# Design review: a nanobody against a bacterial nucleotidyltransferase

The starting design is a nanobody (VHH) that sits against a bacterial nucleotidyltransferase, at a site formed by helices, a strand and adjoining loops. All structures and outcomes here are computed rather than measured, and real binding may differ.

Target sequence: MAYKSRSSPARQRAKPNSPAADELRRRIATDAARIMAEEGVRDFQSAKRKAAARLGLPETRHLPGNNEVDSALQEHLRLFHGGSLIQSVRRLRELAAEAMRFLARFEPRLVGPVLSGTVTPASAIELHLTADTAEEIGFWLQEHSIPYELTDRRLRFGGDRQATFPAYRFTADDVPVELCIFDRLEAREAPLSPVDGKPMKRANLREVENLMSEAAGP

Starting nanobody: QVQLVESGGGVVQPGRSLRLSCAASGFIKDIVIMGWYRQAPGKQRELVARIVIFNGLINYADSVKGRFTISRDNSKNTMYLQMNSLKPEDTAVYYCAAVRVLPNGDEYMHWGQGTQVTVSS

Co-folded model of the target and the binder:
Amino acid sequence: MAYKSRSSPARQRAKPNSPAADELRRRIATDAARIMAEEGVRDFQSAKRKAAARLGLPETRHLPGNNEVDSALQEHLRLFHGGSLIQSVRRLRELAAEAMRFLARFEPRLVGPVLSGTVTPASAIELHLTADTAEEIGFWLQEHSIPYELTDRRLRFGGDRQATFPAYRFTADDVPVELCIFDRLEAREAPLSPVDGKPMKRANLREVENLMSEAAGP
Amino acid sequence: QVQLVESGGGVVQPGRSLRLSCAASGFIKDIVIMGWYRQAPGKQRELVARIVIFNGLINYADSVKGRFTISRDNSKNTMYLQMNSLKPEDTAVYYCAAVRVLPNGDEYMHWGQGTQVTVSS
């Protein structure tokens, strides 16, 4: 009798779209949300992989979508930070608006968790700026003696395109600020949201100010 | 329409202190930088100190470092200049200034009326 096969049944993998696979995706989403909220992980994929590894399933194919993790994150923040979340979002949006006024010559747009209201202690103010060259932002910051770190940001677009953009990082009142720089042609197309794969929501200063006025009630 | 009103100037002996105040009113949301300038007779107006509003970063002229302190009270829209160890060469008209950046990126400098500081024996 000749057989060669070696099966590995020690780990049970749930079938796609089964109730067990759905439960695993929900558990990973909940754990990834906790990791993002409490451990300072801002990248969805990193949080999901860390959550799966902690459940003993580092290579699972049943990872939740980023939108599922984001929904779990919003629920986590509501349950465990709800009393302070509205005040934190208001404070960060006010600081973002001040930064946007300082950067007005670069047509700033607010993106990310401060815009959406899903802030954690690790959240940064994220701005998309438009300039002919990224060096213009560096000169402006240097002129005003603002220390910064130069880095890049990889972003996705329609048609599975990816591109890398110059980015500046610094702090304002102990809050991280990230500036991602686009030329005028690049700025015309919104990158895809990491949450749902749709065009990223981006708000100019007037829209941010309107958000702050509407939120004064809640 | 930004209005800047200075106060606190006067005549003092060398080595003494003064505190200048600048109250800002009107449409102040576009103000991104506030500062103090001074102009002595026959000289050009020069920067003394300034603060960037959104991050609180402060710059001083070398001639006043260690002696002057700029500060701001956001709740009253008021900026201060504490001037210690005053010298005769600090004698000047002191102006409050504000920089506005309009949505199109244009910068405008607004000035107060000035307050006289005289340091003499």

Numbering runs sequentially along each chain, not by an antibody scheme. In CDR1, K29 and V32 lie against target R101, with V32 also reaching target F102, and I33 meets target H144. In CDR2, R50 hydrogen-bonds to target H144, V52 touches target F102, and F54 nestles among target E98, A99, F102, I146, F170 and A172, with binder N55 and L57 alongside. In CDR3, E107 forms a salt bridge with target R105 and rests on target W140. This design is the current lead at the outset.

## N55S and E107K

The N55S, E107K mutant is predicted to bind about as well as the current lead. Serine keeps the contact with target A172 and adds a backbone hydrogen bond to target D173. Lysine stays on target W140 but pairs with target E143 in place of R105, suggesting that either charge can find a partner here. Neither substitution is kept.

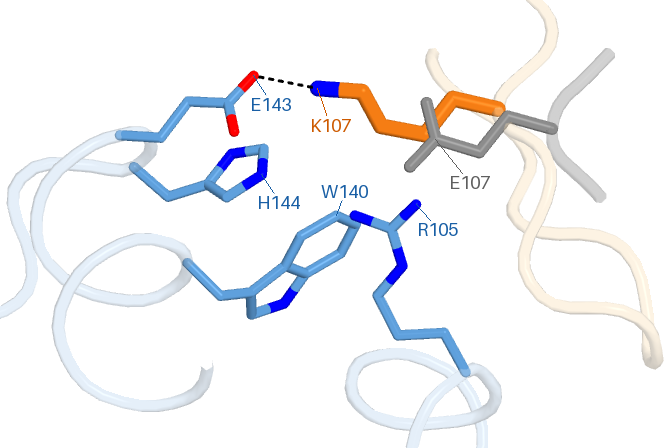
E107K beside target R105, W140 and E143, with the old side chain gray, the new one orange and target residues blue. Throughout, dashed lines are the polar contacts of just the one model drawn; the text goes by what most predictions agree on, which may be fewer bonds.

## N55F

N55F is expected to lower affinity and is dropped. Where asparagine touches target A172, phenylalanine also covers target F102, I146 and F170. Binder F54 loses target F102 and I146 while gaining L95, so the neighboring rings seem to compete for one hydrophobic surface.

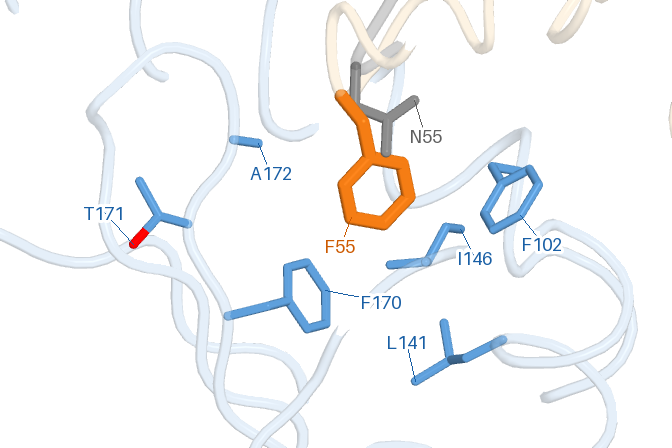
N55F among target F102, I146, F170 and A172.

## K29Q and F54D

Once K29Q and F54D are made, the modelled interaction is severely undermined, and both are discarded. The mutant cannot be placed reliably, so its contacts are unknown. Putting a carboxylate in the largely nonpolar pocket around binder F54 is a plausible cause, but the change beside target R101 may contribute.

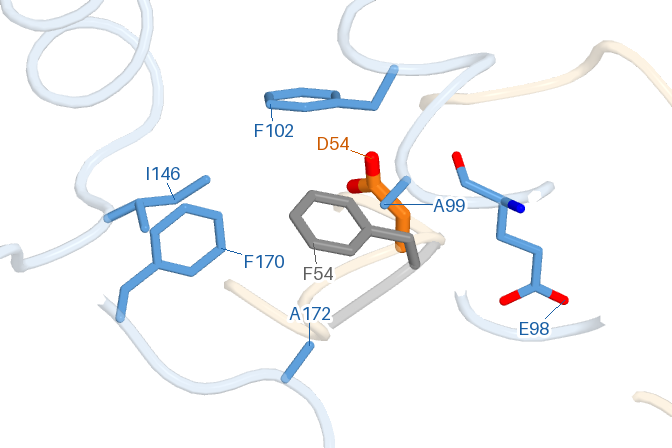
F54D laid onto the current lead's pose, with target E98, F102, I146 and F170.

## V32W and R50L

The V32W, R50L mutant is predicted to bind far worse and is set aside. Its position on the target is uncertain. Tryptophan may be too large for valine's place against target R101 and F102, and leucine cannot reproduce arginine's hydrogen bond to target H144. The two effects cannot be separated.

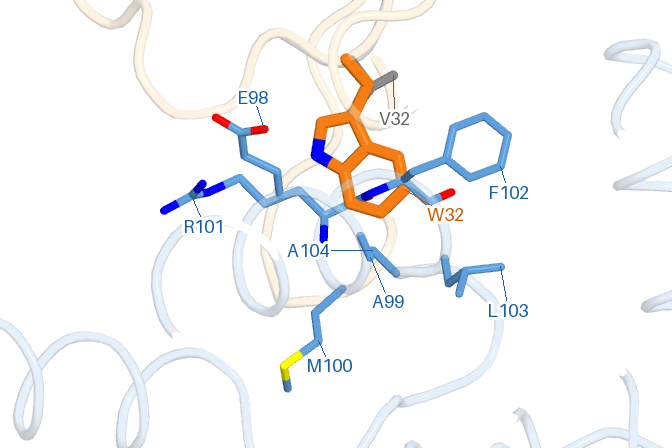
V32W superimposed on the current lead's pose, near target R101 and F102.

## R50N and G105R

Together, R50N and G105R sharply lower computed affinity, leaving the current lead unchanged. No dependable arrangement emerges. Asparagine may be too short to reach target H144, while the binder's new arginine replaces a glycine that grazes the target's own R105, inviting repulsion. Either could be responsible.

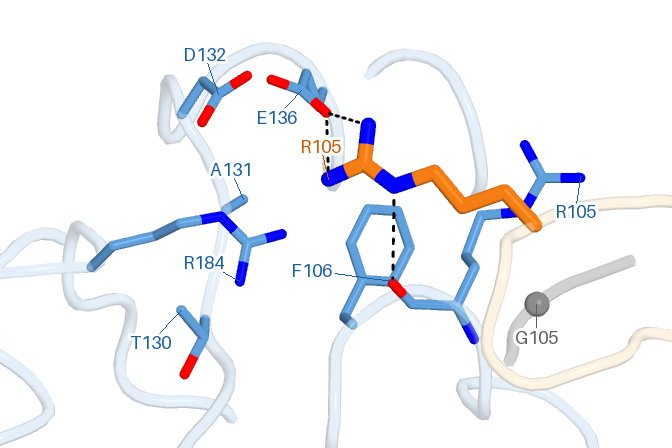
Binder substitution G105R with target R105, D132 and E136.

## F54M and N55H

With F54M and N55H, the modelled interaction stays about as strong, and neither is adopted. Methionine retains target E98, A99, F102 and F170 but gives up I146 and A172. Histidine leaves target A172 for I146 and F170 and hydrogen-bonds to the backbone of target T171, perhaps making up for what methionine leaves uncovered.

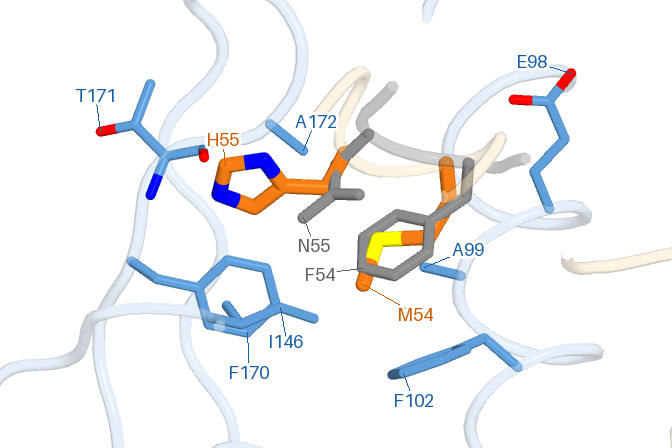
F54M and N55H with target F102, I146, F170 and T171.

## E107Y

The E107Y mutant is predicted to bind far better and becomes the current lead. Tyrosine gives up the salt bridge to target R105, but lies against target R105 and W140 and hydrogen-bonds to the target backbone at F102, A104 and R105. A ring with a polar tip appears to suit this spot better than a charge does. Elsewhere, binder D30 gains a salt bridge to target R101 as binder K29 loses its backbone hydrogen bond there.

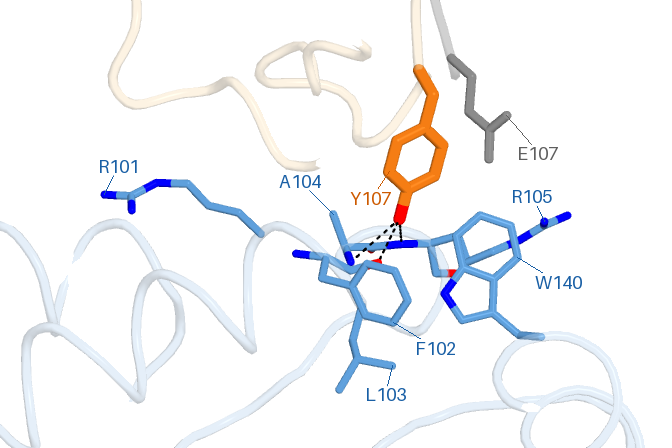
E107Y with target F102, A104, R105 and W140.

## G56N and I58T

The G56N, I58T pair is expected to enhance affinity, and both join the current lead. Asparagine only brushes target D173, where glycine has no lasting contact, and neither residue at binder position 58 steadily engages the target. These contacts do not explain the gain or show which substitution supplies it.

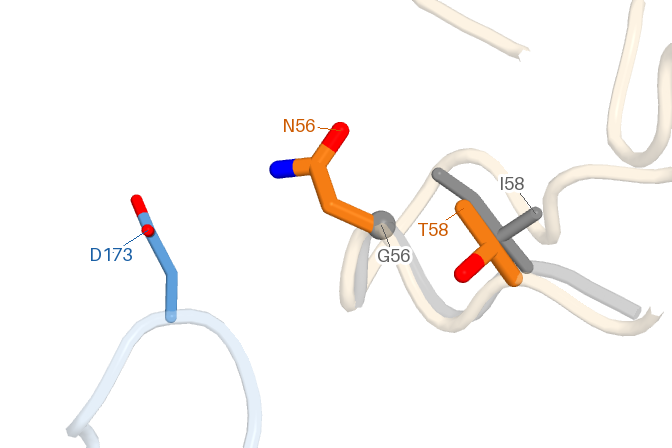
G56N and I58T, shown with target D173.

## D30G

Once D30G is made, the predicted interaction weakens, so aspartate stays. Its salt bridge with target R101 gives way to a glancing contact from glycine. Losing the charge pair is the likely cost, although a more flexible CDR1 could add to it.

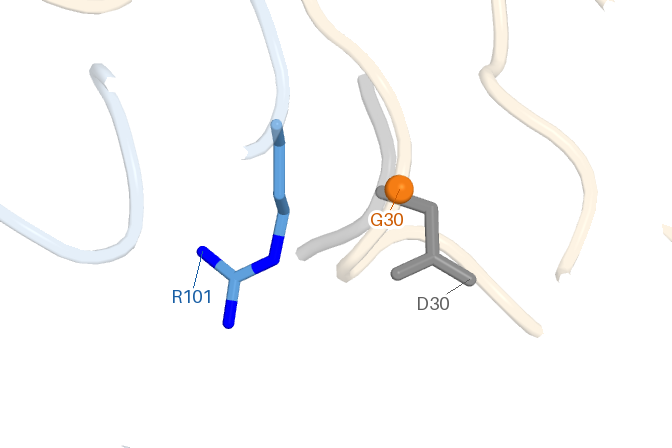
D30G next to target R101.

## F54L and Y107H

The F54L, Y107H mutant is predicted to bind far worse and is rejected. It has no trustworthy placement. Leucine may underfill the pocket by target F102 and F170, and histidine may fall short of the target backbone that tyrosine reaches, but their shares of the loss are unknown.

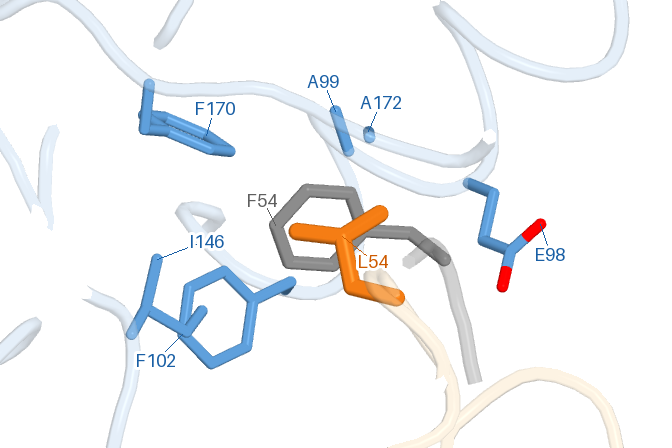
F54L among target A99, F102, I146 and F170.

## K29D

K29D lowers computed affinity and is not retained. In the current lead, lysine sits near the like-charged target R101 but forms a salt bridge with target E209. Aspartate loses that bridge and scarcely reaches R101, so the reversal apparently sacrifices one charge pair without making another.

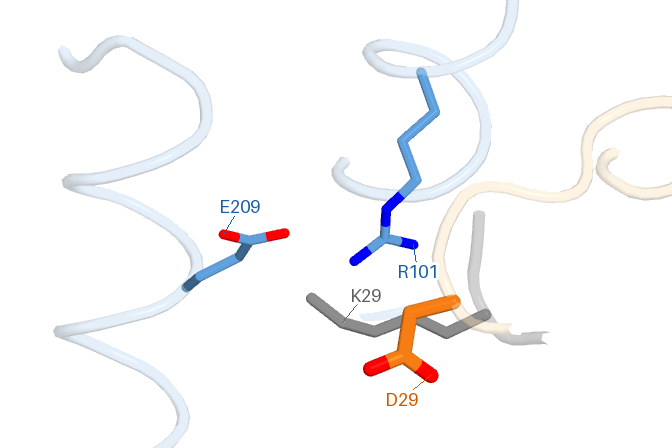
K29D with target R101 and E209.

## K29R

After K29R, the modelled interaction is essentially preserved, and the current lead keeps lysine. Arginine maintains the bridge to target E209 and leans on target R101, still close to its like charge. Taken with K29D, this suggests that positive charge matters more here than exact shape.

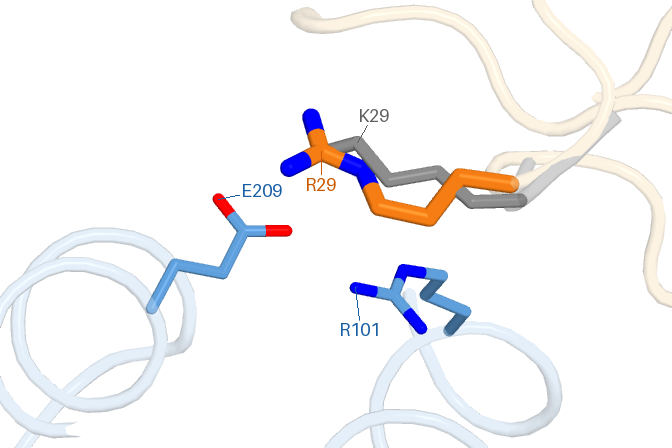
K29R with target R101 and E209.

## I53L

The I53L mutant is expected to bind worse, so isoleucine remains. Both side chains make only marginal contact with target E98, which leaves the loss unexplained. Isoleucine's branching near the backbone might help shape CDR2, but that is conjecture.

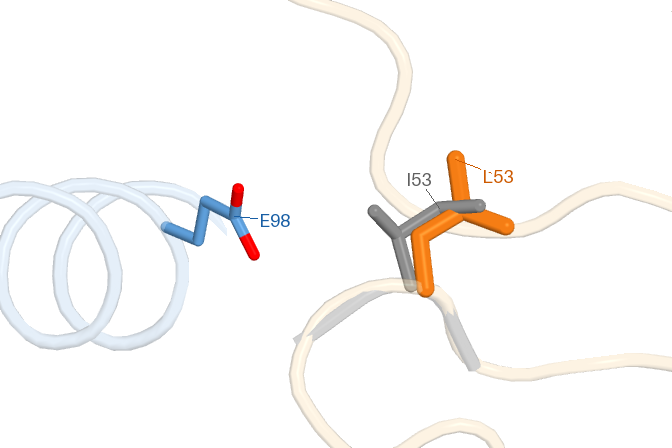
I53L near target E98.

## Y107D

Y107D is predicted to reduce affinity greatly and is discarded. Aspartate loses tyrosine's hydrogen bonds to the target backbone and only skims target R105 and W140, while binder V101 shifts from target R101 to W140. A short acid seems unable to replace the ring and hydroxyl, even with an arginine nearby.

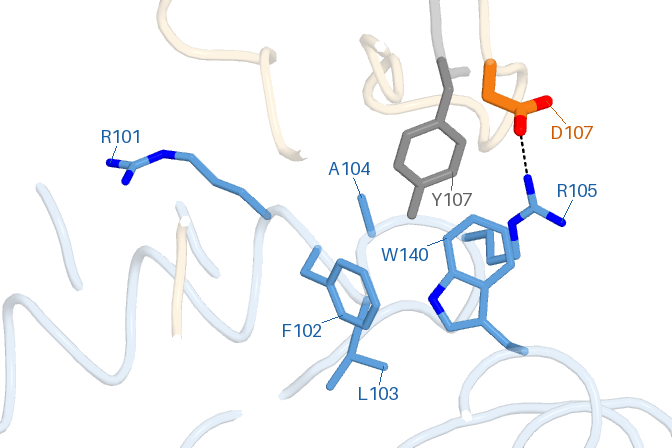
Y107D with target F102, A104, R105 and W140.

## V52I

Once V52I is made, the modelled interaction is strengthened, and this mutant becomes the current lead. Isoleucine keeps valine's contact with target F102 and extends to target H144 and I146. The extra carbon probably fills spare room between these side chains without adding any polar group that needs a partner.

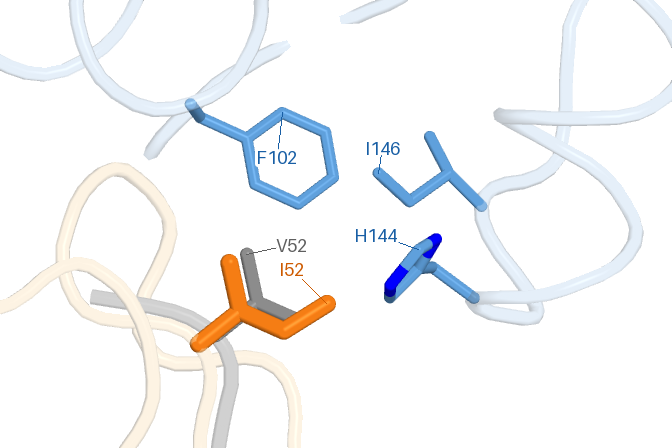
V52I with target F102, H144 and I146.

## I53K and N55R

The I53K, N55R mutant is predicted to bind worse, and neither substitution is carried forward. Lysine meets target E98 more fully than isoleucine does. Arginine spreads from target A172 onto I146, F170 and T171, hydrogen-bonding to the T171 backbone. However, two hydrogen bonds now present in the current lead disappear: binder R50 to the backbone of target H144, and binder N56 to target D173. Those losses may outweigh the added packing.

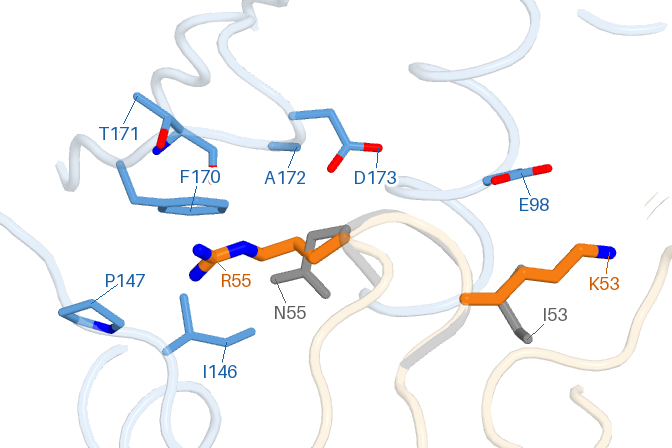
I53K and N55R with target E98, I146, F170, T171 and D173.

## F54W

F54W lowers computed affinity steeply, so phenylalanine stays. Tryptophan reaches target L95 and V177 but loses target I146, and binder D30 loses its salt bridge to target R101. The larger ring may sit differently in the pocket and disturb the fit as far away as CDR1.

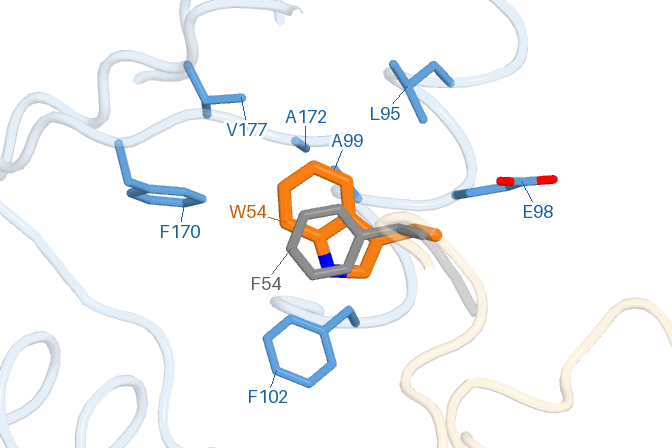
F54W among target L95, F102, F170 and V177.

## The resulting design: V52I, G56N, I58T and E107Y

The best design of the series carries these four substitutions. It is predicted to bind far better than the start, and its interface is modelled with confidence.

Final nanobody: QVQLVESGGGVVQPGRSLRLSCAASGFIKDIVIMGWYRQAPGKQRELVARIIIFNNLTNYADSVKGRFTISRDNSKNTMYLQMNSLKPEDTAVYYCAAVRVLPNGDYYMHWGQGTQVTVSS

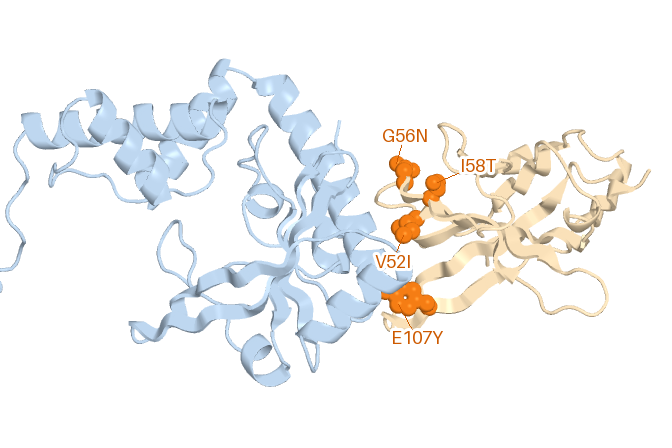
The whole final complex, with the target pale blue, the binder pale orange and side chains that differ from the start as orange spheres.

The predictions favor two aromatic anchors on the binder. F54 fills the pocket around target A99, F102, I146 and F170, with I52 adding nonpolar contact beside it. Y107 combines packing against target R105 and W140 with hydrogen bonds to the target backbone.

Around these anchors, they favor an acid at binder position 30 for target R101, and lysine or arginine at binder position 29 for target E209. Binder R50 is worth keeping against target H144, although it is only replaced alongside other substitutions. Binder I53 and the N56, T58 pair are also preferred, for less clear reasons.

On the binder, the predictions argue against tryptophan at 54, aspartate at 29 or 107, and probably an acid at 54. Position 55 seems best kept modest in size: serine and histidine are tolerated in paired substitutions, whereas the mutants carrying phenylalanine or arginine fare worse. Added bulk appears useful on this target only where it leaves the anchors and their supporting contacts in place.